Client: This site on a DUF1934 domain-containing protein from Bacillus mixes oily and aromatic side chains with charged and polar ones, mostly on strands. How does a helical binder cover the greasy parts without stranding the polar groups?

The target is: MGQSEGVAVQITFSSEINDQGEKAHFSFATTGLYYIKGRNSYLRFDEKLHNGESVKTTVRWSNHEAWIKRTGTVTMKLPFIVGETTKGMYENVQGKMEMTANTDKIQSSWNPRDKQGDFELQYRLSMLGNKLGIYQIVIQFKEENHS

My starting minibinder is: MKEKFEELLDEAKEKLENGDISNLEEIKEELKKVFKEVKAEGEFDKKLDFKLKEVFHMLLWLISEASGEFFSFFSEFLEYLKEKK

Computed backbone of the complex, before any changes:
């Protein structure tokens, strides 16, 4: 296994938003890299924008901590610590917007037989002092096997 | 004006779900215009607030180009929510 180089994975990103009794869900599928460095697990995937530019998304986690980082034409970093409120930032060429997350849950698993894993994150998001709801993110990933 | 605003939000959501950034600048400009009317008439309710939050959430995760176009609009909306009580 190429852990220092990462392994190619199929990724399904799912999100559910709950706010004052209203619910919405969205998901997308992509491919990327999964790797482990020290005590941290990493998922990375790229989005190629319509104009040829790209955005790289990295999700890093350990037992009770995580962060999500996007770099490219936008910059976003939002750290998560279970039971704590953390501060992040969303920035593009037009400005900056502070984010805060109060994290309820971080969980993950890896099944070596099926070569697939899950990362689950639940947090309460606020931006500019406004509570935006409860967010649950589930990222499923599975090693690509082209044989 | 509430119905028009909702229509524009539904259109934005559909485009984002399909990865389609065509006409998003036009939709953004119409949303800003109609937002002022809906705000002035006091027509925001929980459902409409949530639809706007939903579009914003999708923009955080899906299409960075589109989120740039909507950035100032979402800042204006967040300031409105702060005043609303």
């Amino acid at each position: 296994m190429g852990q220092s180089e990462g392994v190619a994975v199929q990724i399904t990103f799912s999100s559910e938003i709950n706010d004052q009794g209203e619910k919405a869900h969205f998901s997308f599928a992509t491919t990327g890299l999964y790797y482990i460095k020290g005590r941290n697990s990493y998922l990375r995937f790229d989005e190629k924008l319509h104009n040829g530019e790209s955005v790289k998304t990295t999700v890093r986690w350990s037992n009770h901590e995580a962060w999500i980082k996007r770099t490219g034409t936008v910059t976003m970093k939002l750290p998560f610590i279970v039971g704590e409120t953390t501060k992040g930032m969303y920035e593009n060429v037009q400005g900056k917007m502070e984010m805060t997350a109060n994290t309820d849950k971080i969980q993950s698993s890896w099944n070596p037989r099926d070569k697939q894993g899950d990362f689950e994150l639940q947090y309460r998001l606020s931006m500019l002092g406004n509570k935006l709801g409860i967010y649950q993110i589930v990222i499923q990933f599975k090693e690509e096997n082209h044989s | 004006m509430k119905e028009k605003f909702e229509e524009l939000l539904d259109e934005a959501k559909e485009k984002l779900e399909n990865g389609d950034i065509s006409n998003l600048e036009e939709i953004k400009e119409e949303l800003k215009k109609v937002f002022k009317e809906v705000k002035a008439e006091g027509e925001f309710d929980k459902k409409l607030d949530f639809k706007l939050k939903e579009v914003f959430h999708m923009l955080l995760w899906l299409i960075s180009e589109a989120s740039g176009e909507f950035f100032s609009f979402f800042s204006e909306f967040l300031e409105y929510l702060k005043e609303k009580k």

Consultant: That depends on each side chain's surroundings. All structures and binding changes here are computed predictions, not observations. We compare each variant with the parent, the best design so far.

Client: How is recognition affected by glycine in place of Lys53 and valine in place of Glu65? Lys53 salt-bridges to target Asp19 and touches Leu132; Glu65 touches target Leu49 and hydrogen-bonds to Asn51.

Consultant: Predicted recognition suffers greatly, and no reliable pose emerges. Neither replacement can make those polar links, and both favor helices less, so either could be responsible.

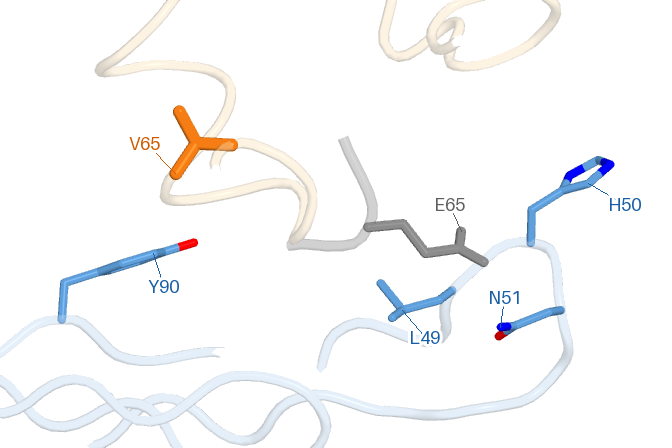
Valine in place of Glu65, overlaid on the parent's pose near target Leu49 and Asn51, with old side chains gray, new ones orange and target residues blue. Throughout, dashed lines are the polar contacts of just the one model drawn; the discussion ignores those that don't recur across predictions.

Client: Say we put serine in place of Ile21, which touches target His50, and glutamine in place of Glu65. Gain, loss or no real change?

Consultant: No real change is predicted, so the parent stays. Ser21 only grazes target His50, and Gln65 only brushes Leu49. Contacts appearing elsewhere may compensate.

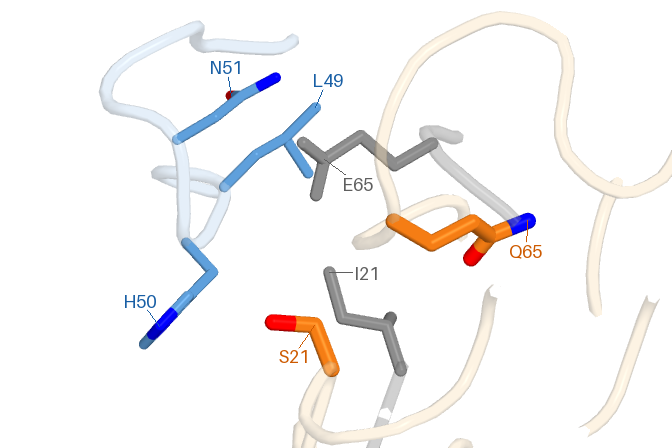
Serine in place of Ile21 and glutamine in place of Glu65, near target Leu49, His50 and Asn51.

Client: Is it harmful to put tyrosine in place of Lys46, proline in place of Phe56 and methionine in place of Glu69? Lys46 touches target Gln20, Phe56 meets target Met97, Met127 and Leu132, and Glu69 has no steady partner.

Consultant: Yes, likely very harmful, with no dependable pose predicted. Proline is my suspect, since it removes an aromatic ring and interrupts backbone hydrogen bonding within a helix.

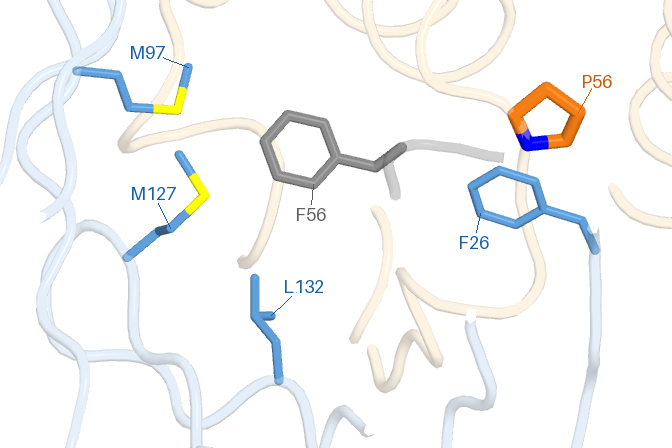
Proline in place of Phe56, overlaid on the parent's pose near target Met97, Met127 and Leu132.

Client: What happens to recognition with leucine in place of Glu54, tyrosine in place of Trp61 and glutamine in place of Leu78? Glu54 touches target Ala24; Trp61 lies against target Phe13, Phe26, Ile68, Met76 and Ile137; Leu78 meets target Leu128 and Asn130.

Consultant: Predicted recognition falls sharply, leaving no trustworthy pose. Shrinking the tryptophan and making position 78 polar could each weaken a hydrophobic anchor.

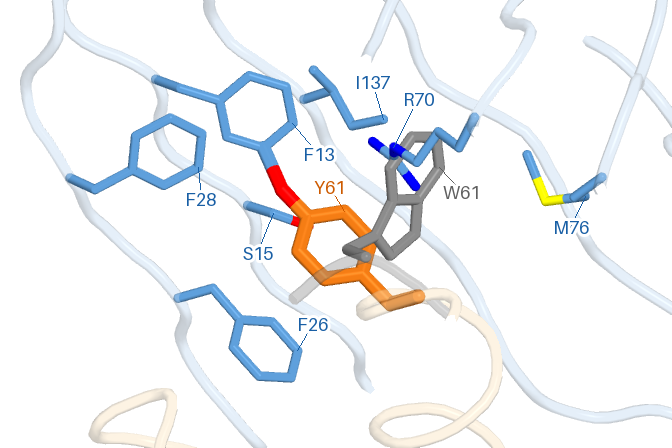
Tyrosine in place of Trp61, with target Phe13, Phe26, Met76 and Ile137.

Client: Gain or loss with asparagine in place of His57, proline in place of Ser64 and aspartate in place of Glu65? His57 hydrogen-bonds to target Ser15 and touches Ile17, Phe26 and Tyr135. Ser64 touches target Val55 and Val74 and hydrogen-bonds to Arg70.

Consultant: A predicted gain, making this the parent. Asn57 keeps the bond to target Ser15, Asp65 still touches Leu49, and Pro64 nestles against Leu49, Val55 and Val74. Proline suits a helix's start and may fit this oily patch, though the mutations share the credit.

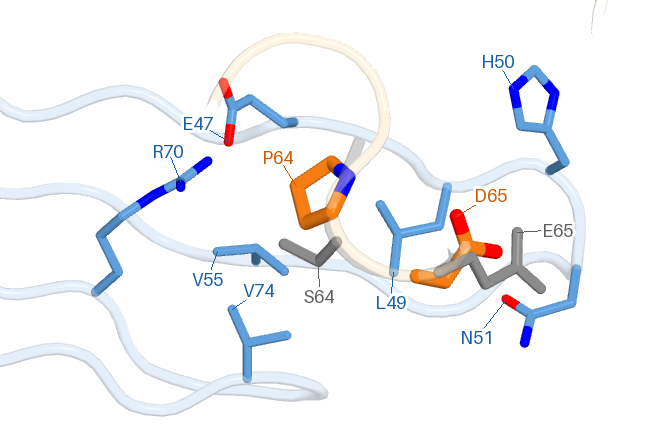
Proline in place of Ser64 and aspartate in place of Glu65, near target Leu49, Val55 and Val74.

Client: Would methionine in place of Trp61 and serine in place of Asp65 hurt? The tryptophan now also touches target Arg70, and the aspartate rests on Leu49.

Consultant: Yes, that is likely harmful. Ser65 still reaches target Leu49, but Met61 makes only a backbone hydrogen bond to Arg70. A flexible chain probably cannot replace the broad ring's packing.

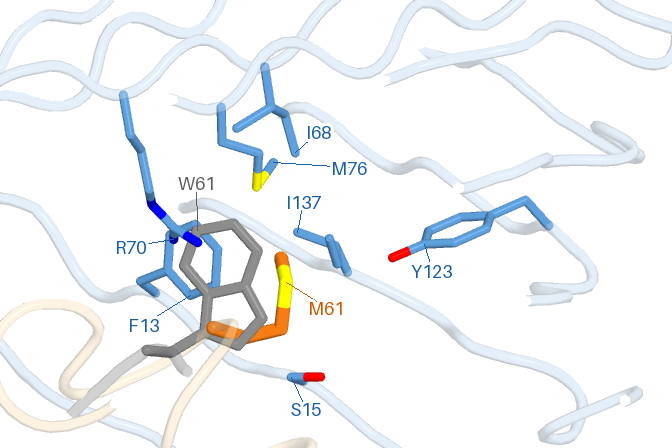
Methionine in place of Trp61, near target Phe13, Ile68, Arg70 and Ile137.

Client: How does recognition respond to histidine in place of Phe50 and phenylalanine in place of Asp65? Phe50 covers target Ile17, Asp19, Glu22, Lys23 and Ala24.

Consultant: It is predicted to suffer. The binder shifts, and Phe65 meets target Tyr90 instead of Leu49. His50 of the binder hydrogen-bonds to target Asp19 but leaves Ile17, Lys23 and Ala24, perhaps a poor trade.

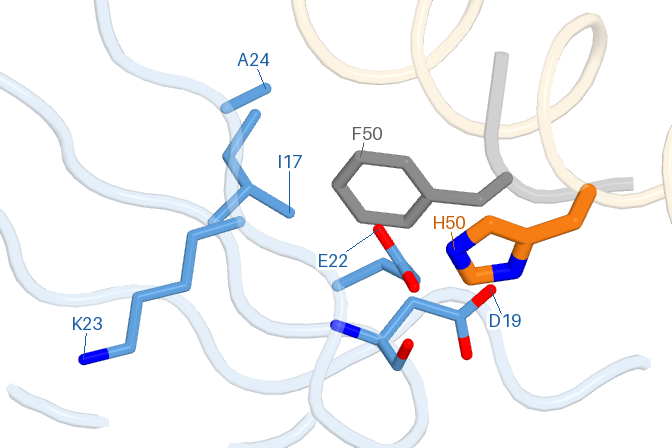
Histidine in place of Phe50, near target Ile17, Asp19, Glu22 and Ala24.

Client: Say we use asparagine in place of Ile21, leucine in place of Phe50 and glutamine in place of Leu78. This parent's Leu78 touches target Met97, Met127, Leu128 and Asn130. Gain or loss?

Consultant: A large predicted loss. Asn21 still meets target His50, but Leu50 retains only Glu22 and Ala24, and Gln78 only Asn130. Thinner packing in both places probably explains it.

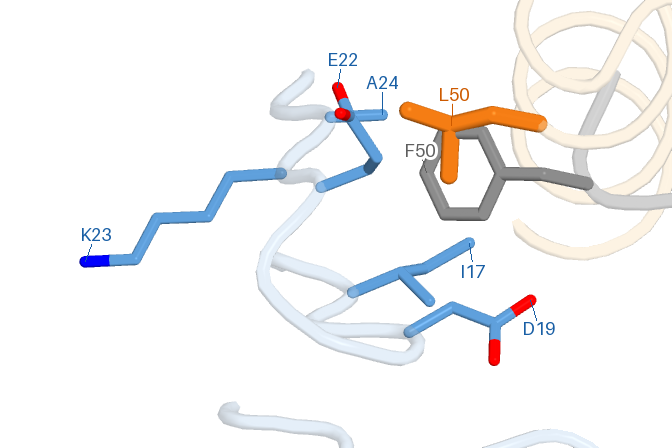
Leucine in place of Phe50, near target Ile17, Glu22 and Ala24.

Client: Is tryptophan in place of Pro64, with isoleucine in place of Phe74, harmful? The proline sits on target Leu49, Val55 and Val74, the phenylalanine on Met97 and Leu132.

Consultant: Yes, likely harmful. Trp64 hardly reaches target Leu49 and misses both valines, while Ile74 keeps only Met97. The tryptophan may be too bulky for that spot.

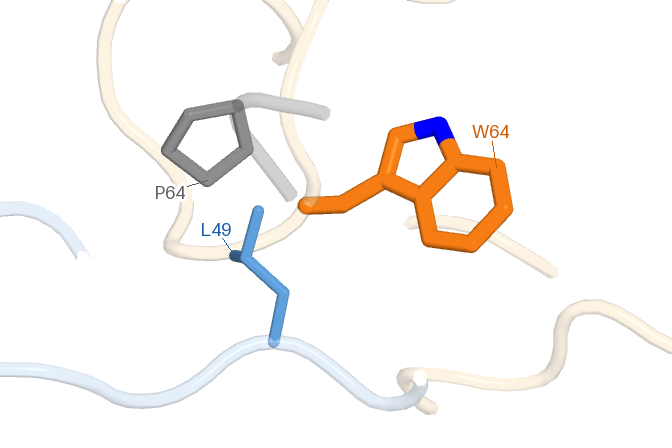
Tryptophan in place of Pro64 near target Leu49, with the old binder overlaid on the new pose.

Client: What about recognition with serine in place of Leu60 and arginine in place of Gly68? Leu60 touches target Tyr90 and bonds through its backbone to Arg70; Gly68 skims target Asn92 and Gln94.

Consultant: Predicted recognition improves, and both mutations carry forward. Ser60 keeps the backbone bond, while Arg68 reaches target Thr73, Asn92 and Val93. Its long chain plausibly fills space that glycine leaves empty, although binder Trp61 loses target Met76 and Ile137.

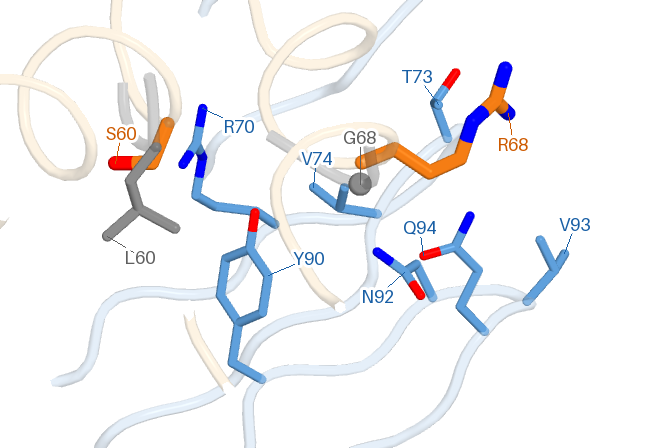
Arginine in place of Gly68 and serine in place of Leu60, near target Arg70, Thr73, Asn92 and Val93.

Client: Gain or loss from alanine in place of Ser67, valine in place of Glu69 and glutamate in place of Leu78? Ser67 hydrogen-bonds to target Tyr90, Glu69 grazes Gln94, and Leu78 holds its hydrophobic patch.

Consultant: A large predicted loss, with a shifted pose. Ala67 scarcely touches target Tyr90, Val69 has no steady partner, and Glu78 keeps only Asn130. A charge probably suits that oily patch badly.

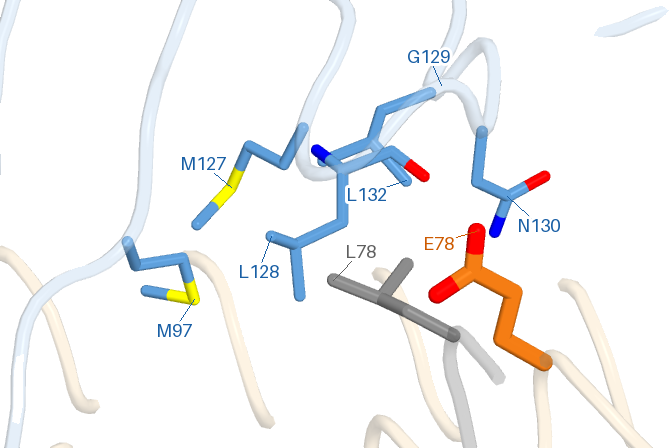
Glutamate in place of Leu78, near target Met97, Met127, Leu128 and Asn130.

Client: Is there harm in valine in place of Ser60, glutamine in place of Asp65 and lysine in place of Glu69? Their target partners are Arg70, Leu49 and, faintly, Gln94.

Consultant: Yes, harm is predicted. Val60 and Gln65 keep their partners, and Lys69 has no steady one. These small differences don't clearly explain the decline.

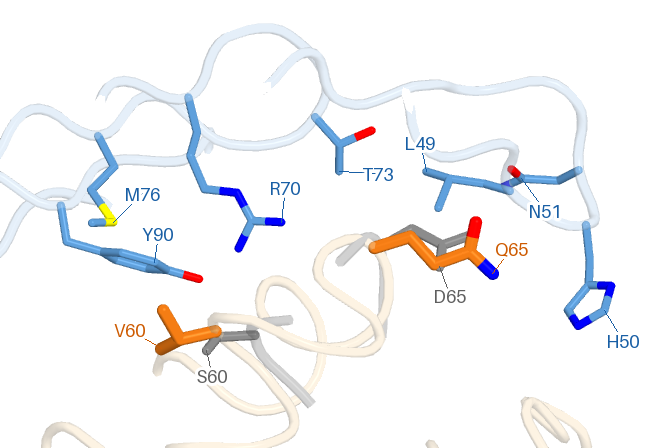
Glutamine in place of Asp65 and valine in place of Ser60, near target Leu49 and Arg70.

Client: How does asparagine in place of Leu62, alone, affect recognition? The leucine lies against target Phe26 and Phe28.

Consultant: Predicted recognition suffers greatly. Asn62 keeps target Phe26 but loses Phe28. The side chains are similar in size, so the likely problem is a polar amide against aromatic rings that offer it no good hydrogen bonds.

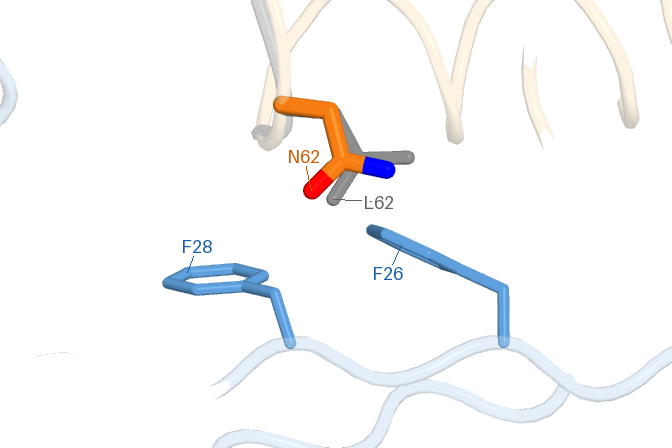
Asparagine in place of Leu62, beside target Phe26 and Phe28.

Client: Say we put alanine in place of Ser60, by target Arg70, and tryptophan in place of Leu78, on the patch around target Met127. Gain or loss?

Consultant: A predicted loss. Ala60 keeps the backbone bond, and Trp78 even adds target Leu132. But binder Phe74 loses target Met97 and binder Leu81 loses Asn130, so the ring may crowd its neighbors.

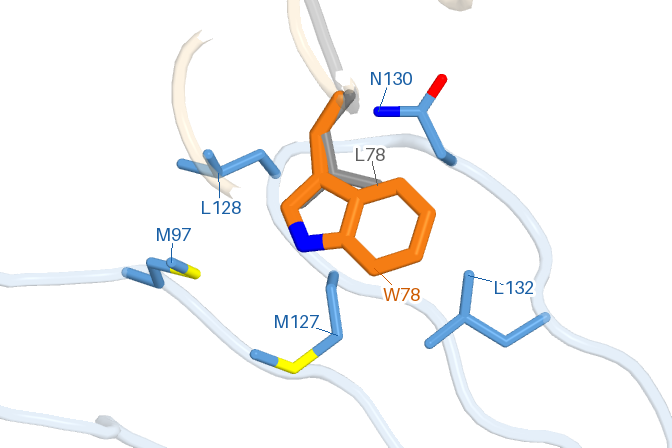
Tryptophan in place of Leu78, near target Met97, Met127, Leu128 and Leu132.

Client: Would methionine in place of Ser67 and alanine in place of Phe74 be harmful? Ser67 hydrogen-bonds to target Tyr90, and Phe74 rests on Met97.

Consultant: No, likely beneficial, and this becomes the parent. Met67 lies against target Tyr90, while Ala74 barely reaches Met97. Methionine packs well on aromatic rings, which may outweigh the lost hydrogen bond, but neither mutation is isolated.

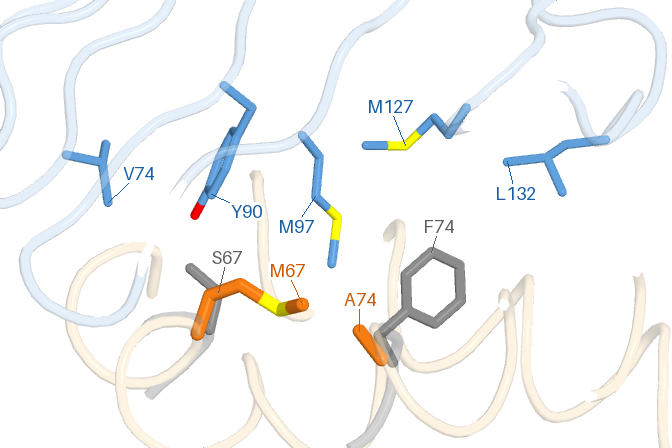
Methionine in place of Ser67 and alanine in place of Phe74, near target Tyr90 and Met97.

Client: How does recognition fare with threonine in place of Ser60 and tyrosine in place of Asp65? Ser60 bonds to target Arg70; Asp65 now only brushes target Leu49, His50, Asn51 and Thr73.

Consultant: It is predicted to suffer. Thr60 keeps the backbone bond and Tyr65 presses on target Leu49, but binder Asn57 loses target Ile17 and binder Leu78 loses Asn130. The cause is unclear.

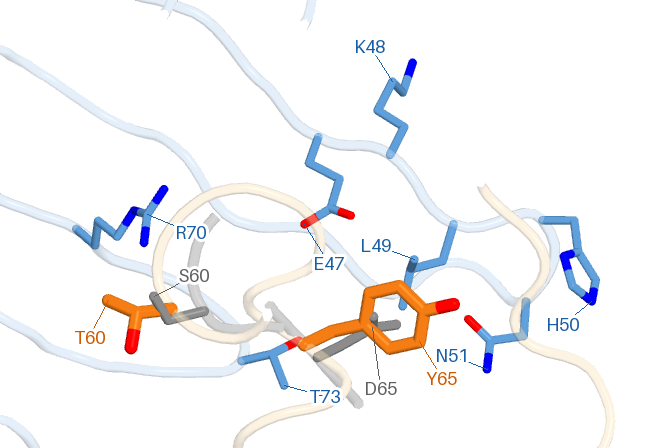
Tyrosine in place of Asp65 and threonine in place of Ser60, near target Leu49, Asn51 and Arg70.

Client: Gain or loss with tryptophan in place of Phe71? The phenylalanine lies across target Tyr90, Asn92, Gln94, Gly95, Lys96 and Met97.

Consultant: A predicted gain from this mutation alone, giving a new parent. Trp71 touches the same residues, probably covering them more fully. Binder Asp65 also gains a hydrogen bond to target Asn51.

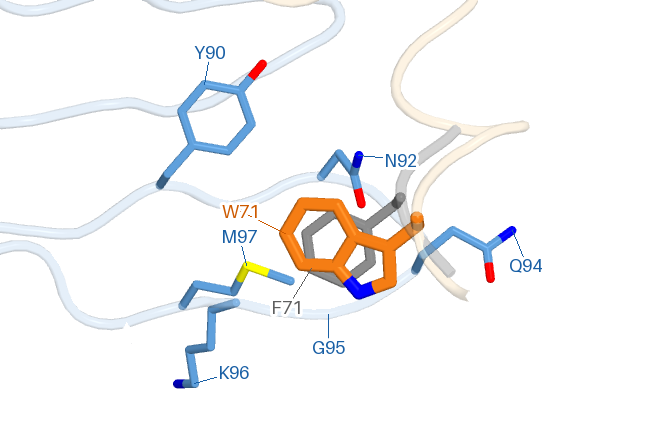
Tryptophan in place of Phe71, near target Tyr90, Asn92, Gly95 and Met97.

Client: Is it harmful to have valine in place of Ile21, arginine in place of Met58 and phenylalanine in place of Leu78? They touch target His50, Phe26 and the Met127 patch, respectively.

Consultant: Yes, likely harmful. Val21 and Arg58 keep their partners, Arg58 bonds to the backbone of target His25, and Phe78 adds Leu132 while no longer packing against Asn130. Binder Asp65 also nears target Glu53, so repulsion may contribute.

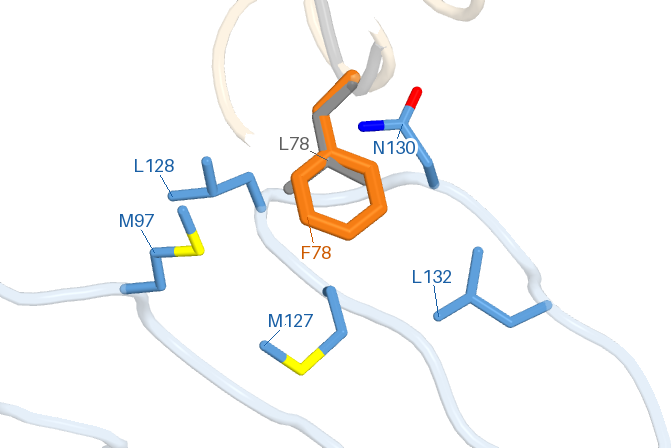
Phenylalanine in place of Leu78, near target Met97, Met127, Leu128 and Leu132.

Client: Which design comes out best?

Consultant: The parent carrying Asn57, Ser60, Pro64, Asp65, Met67, Arg68, Ala74 and Trp71. It is predicted to bind far better than the start, with a confidently modelled interface.

Its sequence is: MKEKFEELLDEAKEKLENGDISNLEEIKEELKKVFKEVKAEGEFDKKLDFKLKEVFNMLSWLIPDAMREFWSFASEFLEYLKEKK

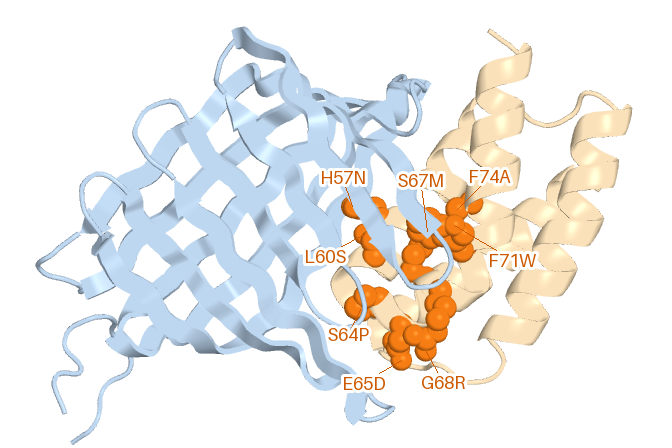
The final complex, with the target pale blue, the binder pale orange and side chains that differ from the start as orange spheres.

Client: So what does this target want?

Consultant: The predictions favor well-fitted hydrophobic side chains. The clearest cases are binder Leu62 against target Phe26 and Phe28, and binder Trp71 across the stretch from target Tyr90 to Met97. Combined mutations also support binder Trp61 by target Phe13 and Phe26, Phe50 over Ile17 and Ala24, and Leu78 by Met127 and Leu128. Compact Pro64 appears to suit target Leu49 and Val55, and Met67 suits Tyr90.

Around these, the favored design matches polar groups: binder Lys53 with target Asp19, Asn57 with Ser15, Asp65 with Asn51, and Arg68 with Glu53. Binder Ser60 holds target Arg70 through its backbone.

The predictions argue against polar residues at binder positions 62 and 78 and, less directly, against shrinking 50 or 61, large rings at 64, 65 or 78, and proline at 56. Touching more target residues does not by itself make a better predicted binder.